# A nanobody at the surface of MLP328

The target is MLP-like protein 328 (MLP328) from Arabidopsis thaliana.

Target sequence: MATSGTYVTEVPLKGSAEKHYKRWRSENHLFPDAIGHHIQGVTIHDGEWDSHGAIKIWNYTCDGKPEVFKERREIDDENMAVTFRGLEGHVMEQLKVYDVIFQFIQKSPDDIICKITMIWEKQNDDMPEPSNYMKFVKSLAADMDDHVLKA

Starting nanobody, numbered sequentially: AVQLQASGGGFVQPGGSLRLSCAASGFTFSEYAMGWFRQAPGKEREFVSAISWSGDTTYYADSVKGRFTISRDNSKNTVYLQMNSLRAEDTATYYCAADEWIRYSSPKEYDYWGQGTQVTVSS

Predicted complex (target, then binder):
Amino acid sequence: MATSGTYVTEVPLKGSAEKHYKRWRSENHLFPDAIGHHIQGVTIHDGEWDSHGAIKIWNYTCDGKPEVFKERREIDDENMAVTFRGLEGHVMEQLKVYDVIFQFIQKSPDDIICKITMIWEKQNDDMPEPSNYMKFVKSLAADMDDHVLKA
Amino acid sequence: AVQLQASGGGFVQPGGSLRLSCAASGFTFSEYAMGWFRQAPGKEREFVSAISWSGDTTYYADSVKGRFTISRDNSKNTVYLQMNSLRAEDTATYYCAADEWIRYSSPKEYDYWGQGTQVTVSS
Repeated sequence: MATSGTYVTEVPLKGSAEKHYKRWRSENHLFPDAIGHHIQGVTIHDGEWDSHGAIKIWNYTCDGKPEVFKERREIDDENMAVTFRGLEGHVMEQLKVYDVIFQFIQKSPDDIICKITMIWEKQNDDMPEPSNYMKFVKSLAADMDDHVLKA
Repeated sequence: AVQLQASGGGFVQPGGSLRLSCAASGFTFSEYAMGWFRQAPGKEREFVSAISWSGDTTYYADSVKGRFTISRDNSKNTVYLQMNSLRAEDTATYYCAADEWIRYSSPKEYDYWGQGTQVTVSS
């Protein structure tokens, strides 16, 4: 008896939605230098940094524990949204579905919302809901804010 | 202490309207998503509607879409549910809930719950 669900929140950011989107869409190699206490490395497994359908591997620390995550991304330039679809990793031991959508929406000349949608399904009923991973991805978006070029 | 006080329920004929309010205290309301849930006798609690902390994102169960409108006033720490075109199947106790983010399918995981207000739709 598997349980599934969807989490949705918004993270207020500053500057340009397009520049924030580009960071998440195409520039993941900049994450370790910018937010290295969260993300220690990102590598390409297949495709290019900016390719729809690329597969990337993330080395990160969540709740003080180093983890590995492999994802295939889907790019939606019309809506400035990128989807990270979970393939393998520590999170996939808990979840059989783990998709995270980051959408960047310009609210005013200097104010942005990053809308985060997490679609998930547990491996089984004994697994916890992924609240810790939702908290983690909110932190990534919030902490990246100061490291995106603002002009 | 956290309090969510739902009010505005009552008896109404089919086709009528009610406006529910949920006044919040004891936490930073403007940082929380808010939801409305309902439970009829003998049934499980079900999702009705939710609104993000900013008010910019709203969600509705299919059964209420087009008839109910969720809104919030962060200056009054209050979330509202405007219920129009009420039907007998809308009869339930309505609960407001608060959490850091919107949750669709796991009502037990919301951080805070109100005690509810009764809505009865009857001829």

All structures and outcomes here come from computation, not laboratory measurement.

## Contacts from CDR2 and CDR3

The first variant changes binder tryptophan 53 to phenylalanine, glutamate 100 to glutamine and tyrosine 104 to histidine. Trp53 rests on target Glu10 and Pro12, Glu100 grazes target Thr9 and Lys138, and Tyr104 pairs backbones with target Thr6. The predicted effect is unfavorable for binding. Phe53 reaches target Ile113 and Gln100 gains backbone hydrogen bonds, but those to the target backbone at Glu10 and Thr6 disappear, perhaps outweighing the gains.

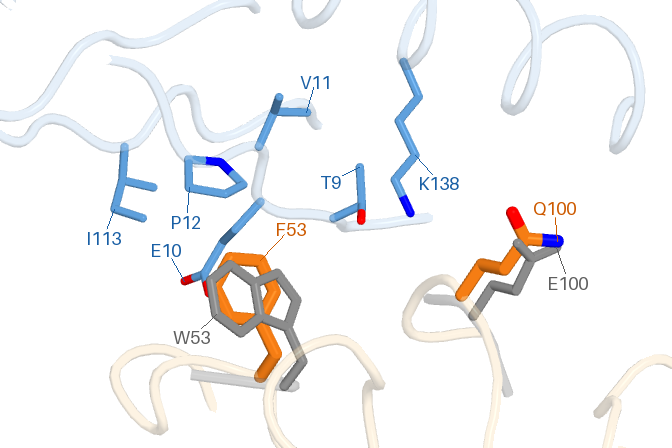
Tryptophan 53 to phenylalanine and glutamate 100 to glutamine near target Glu10, Pro12 and Lys138, with old side chains gray, new ones orange and the target blue. Dashes in these pictures mark polar contacts in a single prediction; the text follows the consensus of the predictions, so the two can differ.

Next, glutamate 31 changes to aspartate and serine 106 to threonine. Only Ser106 has a steady partner, hydrogen bonding to target Glu129. The pair is expected to weaken the complex slightly. Thr106 keeps that bond and meets target Trp120, while binder Tyr59 loses its bond to target Lys115. The cause is unclear.

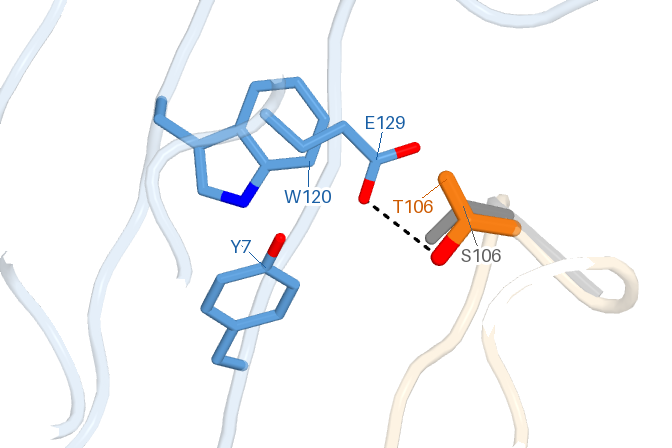
Serine 106 to threonine beside target Trp120 and Glu129.

Glutamate 109 to tyrosine replaces an acid lying against target Glu129. Compared with the parent sequence, still the starting design, it likely loses on binding. Tyr109 keeps the contact without the like charge, but binder Tyr104 loses its backbone bond to target Thr6, suggesting that the ring disturbs the loop.

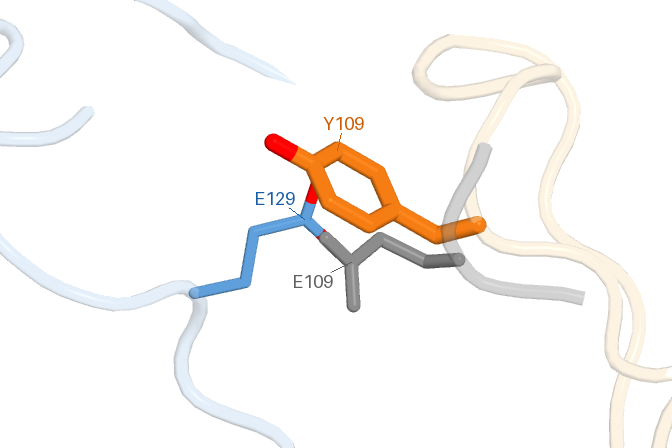
Glutamate 109 to tyrosine beside target Glu129.

Another variant changes tryptophan 53 to alanine, aspartate 56 to histidine and tryptophan 101 to valine. Trp53 covers target Glu10 and Pro12, Asp56 forms a salt bridge with target Lys107, and Trp101 lies between the target's strand (Tyr7, Thr9) and helix (Ser131, Met134, Lys135, Lys138). The binder's modelled hold is weaker. His56 hydrogen bonds to target Lys107, but Ala53 only brushes Glu10, and Val101 reaches just Tyr7 and Met134 of the target. Removing two large rings probably leaves too much surface uncovered.

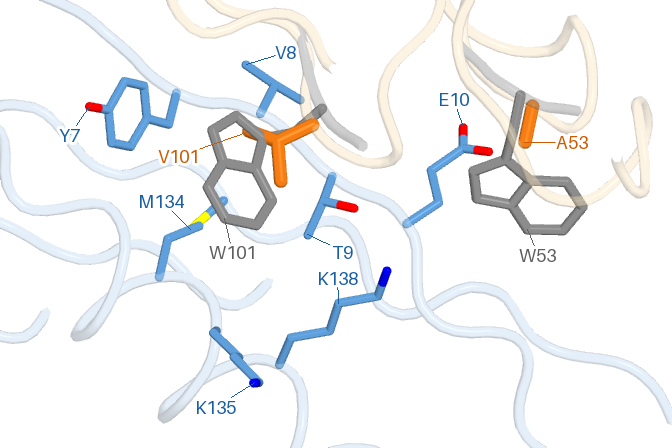
Tryptophan 101 to valine and tryptophan 53 to alanine near target Tyr7, Glu10 and Met134.

## Along the target's N-terminal strand

A CDR3 variant changes tyrosine 104 to phenylalanine, serine 105 to glycine, serine 106 to threonine, proline 107 to leucine and lysine 108 to aspartate. The first three original residues hydrogen bond to target Thr6, Ser4 and Glu129, respectively; the others lack steady partners. Together the mutations greatly help predicted binding, and this becomes the parent sequence.

Phe104 preserves the backbone pairing and Thr106 lies against target Trp120 and Glu129, yet several hydrogen bonds vanish. The contacts do not explain the gain. Adding glycine and removing proline may let the loop settle more comfortably.

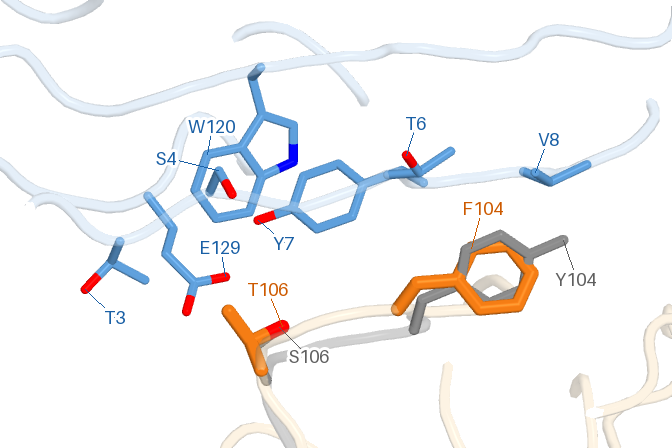
Tyrosine 104 to phenylalanine and serine 106 to threonine near target Thr6, Trp120 and Glu129.

Tyrosine 59 to glutamine and phenylalanine 104 to threonine replace rings resting on target Val8 and Thr6, respectively. The computed effect is favorable for binding, and both are carried forward. Gln59 scarcely reaches the target, but Thr104 adds a hydrogen bond to its Thr6 backbone. Binder Arg103 gains bonds to target Tyr7 and Ser131, and Thr106 to target Glu129, so a richer polar network may be responsible.

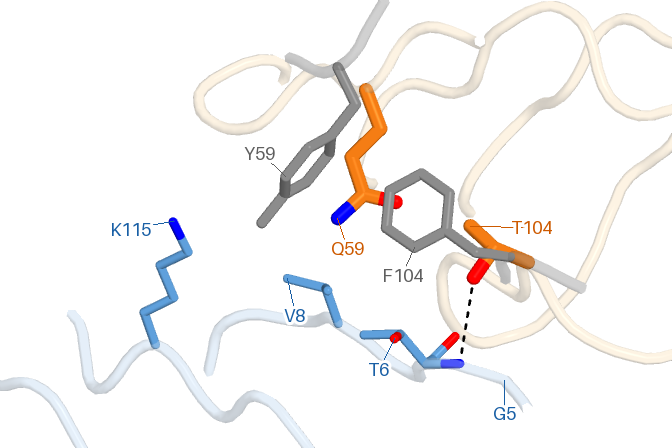
Phenylalanine 104 to threonine and tyrosine 59 to glutamine near target Thr6 and Val8.

Glutamine 59 to tyrosine is then paired with threonine 106 to serine. Gln59 skims target Val8, while Thr106 touches target Thr3 and bonds to Glu129. Against the parent sequence, this likely ties on binding and is not kept. Tyr59 again covers target Val8, and Ser106 retains the hydrogen bond, for which either hydroxyl seems sufficient.

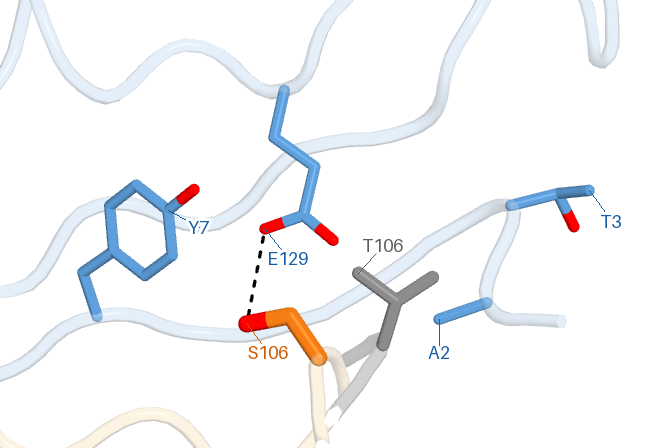
Threonine 106 to serine near target Thr3 and Glu129.

The next variant combines glutamine 59 to tyrosine, threonine 104 to leucine and glutamate 109 to glutamine, at positions meeting target Val8, Thr6 and Glu129. It is expected to leave the complex about as stable, so the parent sequence stays. Leu104 trades a side-chain hydrogen bond for packing, Gln109 removes a like charge, and Thr106 loses its bond to target Glu129. Gains and losses may cancel.

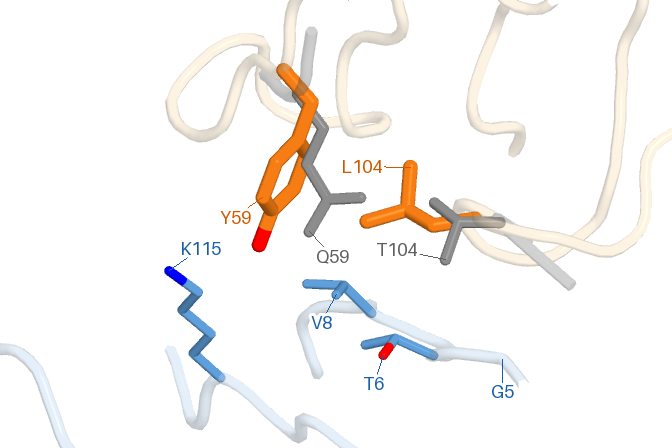
Threonine 104 to leucine and glutamine 59 to tyrosine near target Thr6 and Val8.

## Around target Glu10 and Glu129

Serine 52 to arginine and arginine 103 to isoleucine alter both loops. Ser52 hydrogen bonds to target Glu10, while Arg103 bonds to target Tyr7 and Ser131 and forms a salt bridge with Glu129. The binder's predicted hold is far weaker. No reliable binding arrangement emerges, so new contacts cannot be assigned. Crowding at position 52 and loss of the salt bridge are both plausible causes.

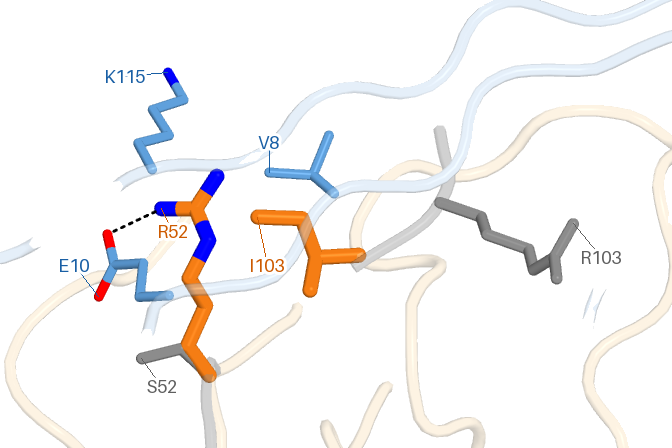
Arginine 103 to isoleucine and serine 52 to arginine, with the old binder overlaid on the new pose near target Val8, Glu10 and Lys115.

Glutamine 59 to tyrosine now accompanies leucine 107 to proline. Gln59 grazes target Val8, and Leu107 has no lasting target contact. The combination hurts computed binding. Tyr59 packs against the valine, binder Asp56 approaches like-charged target Glu10, and Pro107 finds no partner. Since Tyr59 appears in two neutral variants, proline's backbone restriction is the likelier cause.

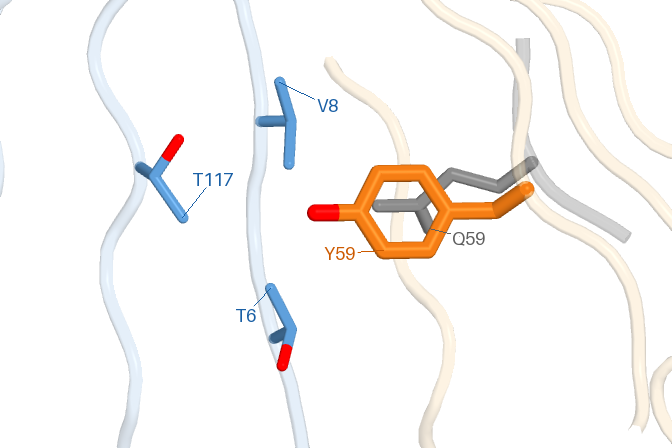
Glutamine 59 to tyrosine near target Thr6, Val8 and Thr117.

Another combination takes glutamine 59 to tyrosine, threonine 104 to leucine and threonine 106 to serine, replacing residues that meet target Val8, Thr6, and Thr3 and Glu129, respectively. The predicted effect is slightly favorable, making this the parent sequence. Tyr59 and Leu104 pack along the strand while Ser106 bonds to target Glu129. Adding packing while keeping that bond may provide the small advantage.

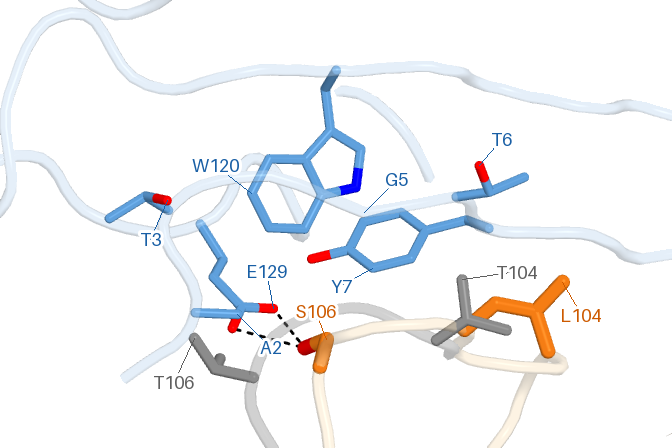
Threonine 106 to serine and threonine 104 to leucine near target Thr3, Thr6 and Glu129.

## CDR3 between strand and helix

Tryptophan 101 to asparagine replaces the ring spanning target Tyr7, Thr9 and the helix around Met134. It is expected to weaken the complex greatly. Asn101 hydrogen bonds to target Thr9 and Lys138, but the packing disappears, as does binder Arg103's salt bridge. A small polar group apparently cannot replace the broad indole surface.

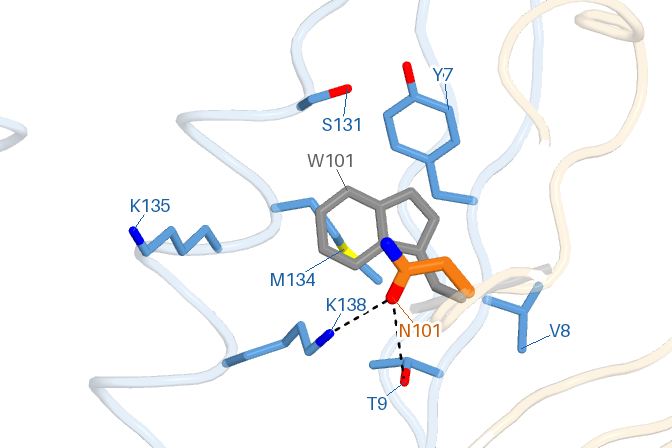
Tryptophan 101 to asparagine among target Tyr7, Thr9, Met134 and Lys138.

Glycine 105 to asparagine comes with leucine 107 to proline. Gly105 brushes target Ala2 and Ser4, and Leu107 lacks a steady partner. Against the parent sequence, the variant likely loses on binding. Asn105 touches target Gly5, while Pro107 makes no stable contact. Reduced backbone freedom may be the cost, consistent with the earlier proline variant, though neither mutation is isolated.

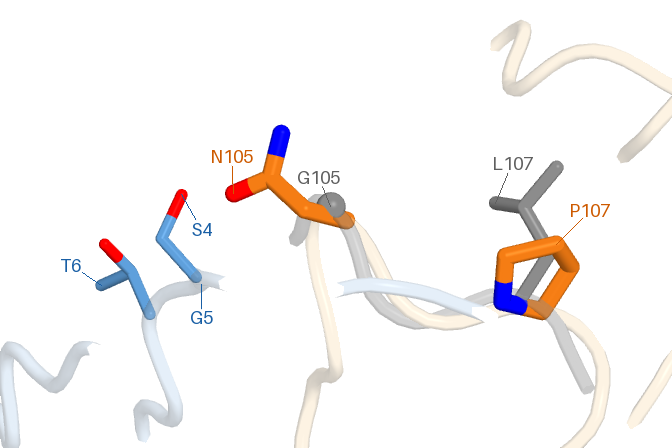
Glycine 105 to asparagine and leucine 107 to proline near target Ser4, Gly5 and Thr6.

Arginine 103 to phenylalanine changes the residue linking target Tyr7, Glu129 and Ser131. The binder's modelled hold is much weaker. Phe103 still lies against target Tyr7 but makes no polar bonds, and binder Ser106 and Glu109 also let go of target Glu129. Arginine's charged tip probably organizes this whole patch.

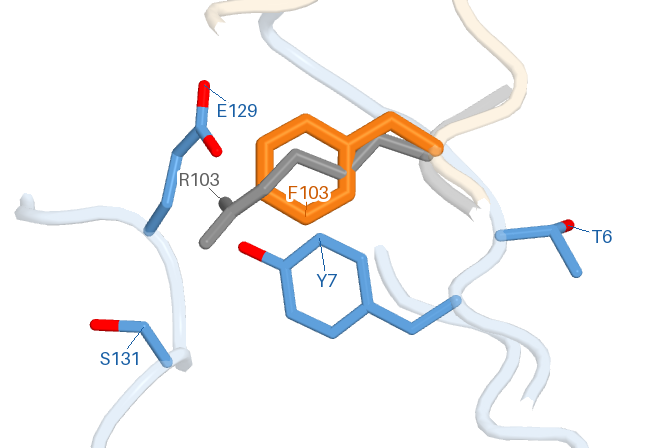
Arginine 103 to phenylalanine near target Tyr7, Glu129 and Ser131.

Serine 30 to aspartate, leucine 107 to tryptophan and glutamate 109 to glutamine are made together. Of the original residues, only Glu109 steadily touches the target, at Glu129. The set neither helps nor hurts predicted binding and is not kept. Asp30 and Trp107 find no partners. Gln109 keeps its contact, but binder Asp108 moves near target Glu129, perhaps exchanging one repulsion for another.

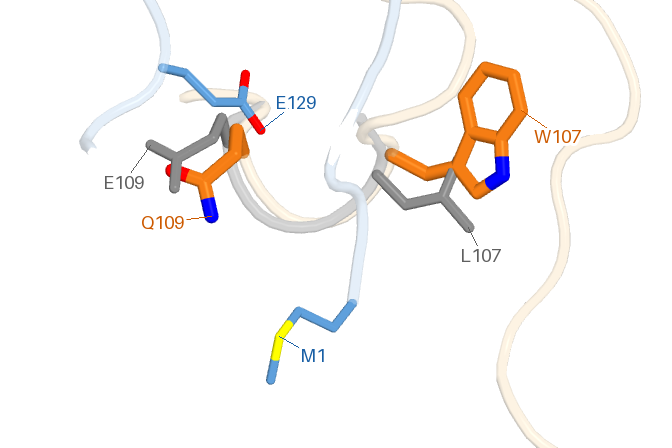
Glutamate 109 to glutamine and leucine 107 to tryptophan near target Met1 and Glu129.

## The whole interface

The best design is the variant combining Tyr59, Leu104 and Ser106, predicted to bind far better than the start, with a confidently modelled interface. Its net mutations are tyrosine 104 to leucine, serine 105 to glycine, proline 107 to leucine and lysine 108 to aspartate.

Final sequence: AVQLQASGGGFVQPGGSLRLSCAASGFTFSEYAMGWFRQAPGKEREFVSAISWSGDTTYYADSVKGRFTISRDNSKNTVYLQMNSLRAEDTATYYCAADEWIRLGSLDEYDYWGQGTQVTVSS

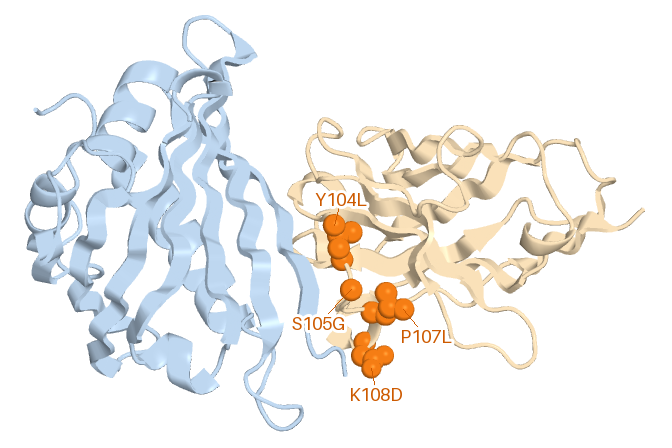
The final complex, with the target pale blue, the binder pale orange and side chains that differ from the start as orange spheres.

The predictions most clearly favor two binder anchors: a large aromatic, Trp101, between the target's strand and helix, and a positive hydrogen-bond donor, Arg103, beside target Glu129. Binder positions 102 and 104 should pair backbones with target Val8 and Thr6, and several side chains serve at 104. A small hydroxyl residue suits 106. In CDR2, the favored designs keep Ser52, Trp53, Ser54 and Thr57 around target Glu10, and Asp56 against target Lys107, though none is tested alone.

The predictions discourage shrinking the tryptophans, making 103 hydrophobic or placing tyrosine at 109. They also appear to favor glycine at 105 and no proline at 107, suggesting that residues with little target contact can matter through the shape of the loop.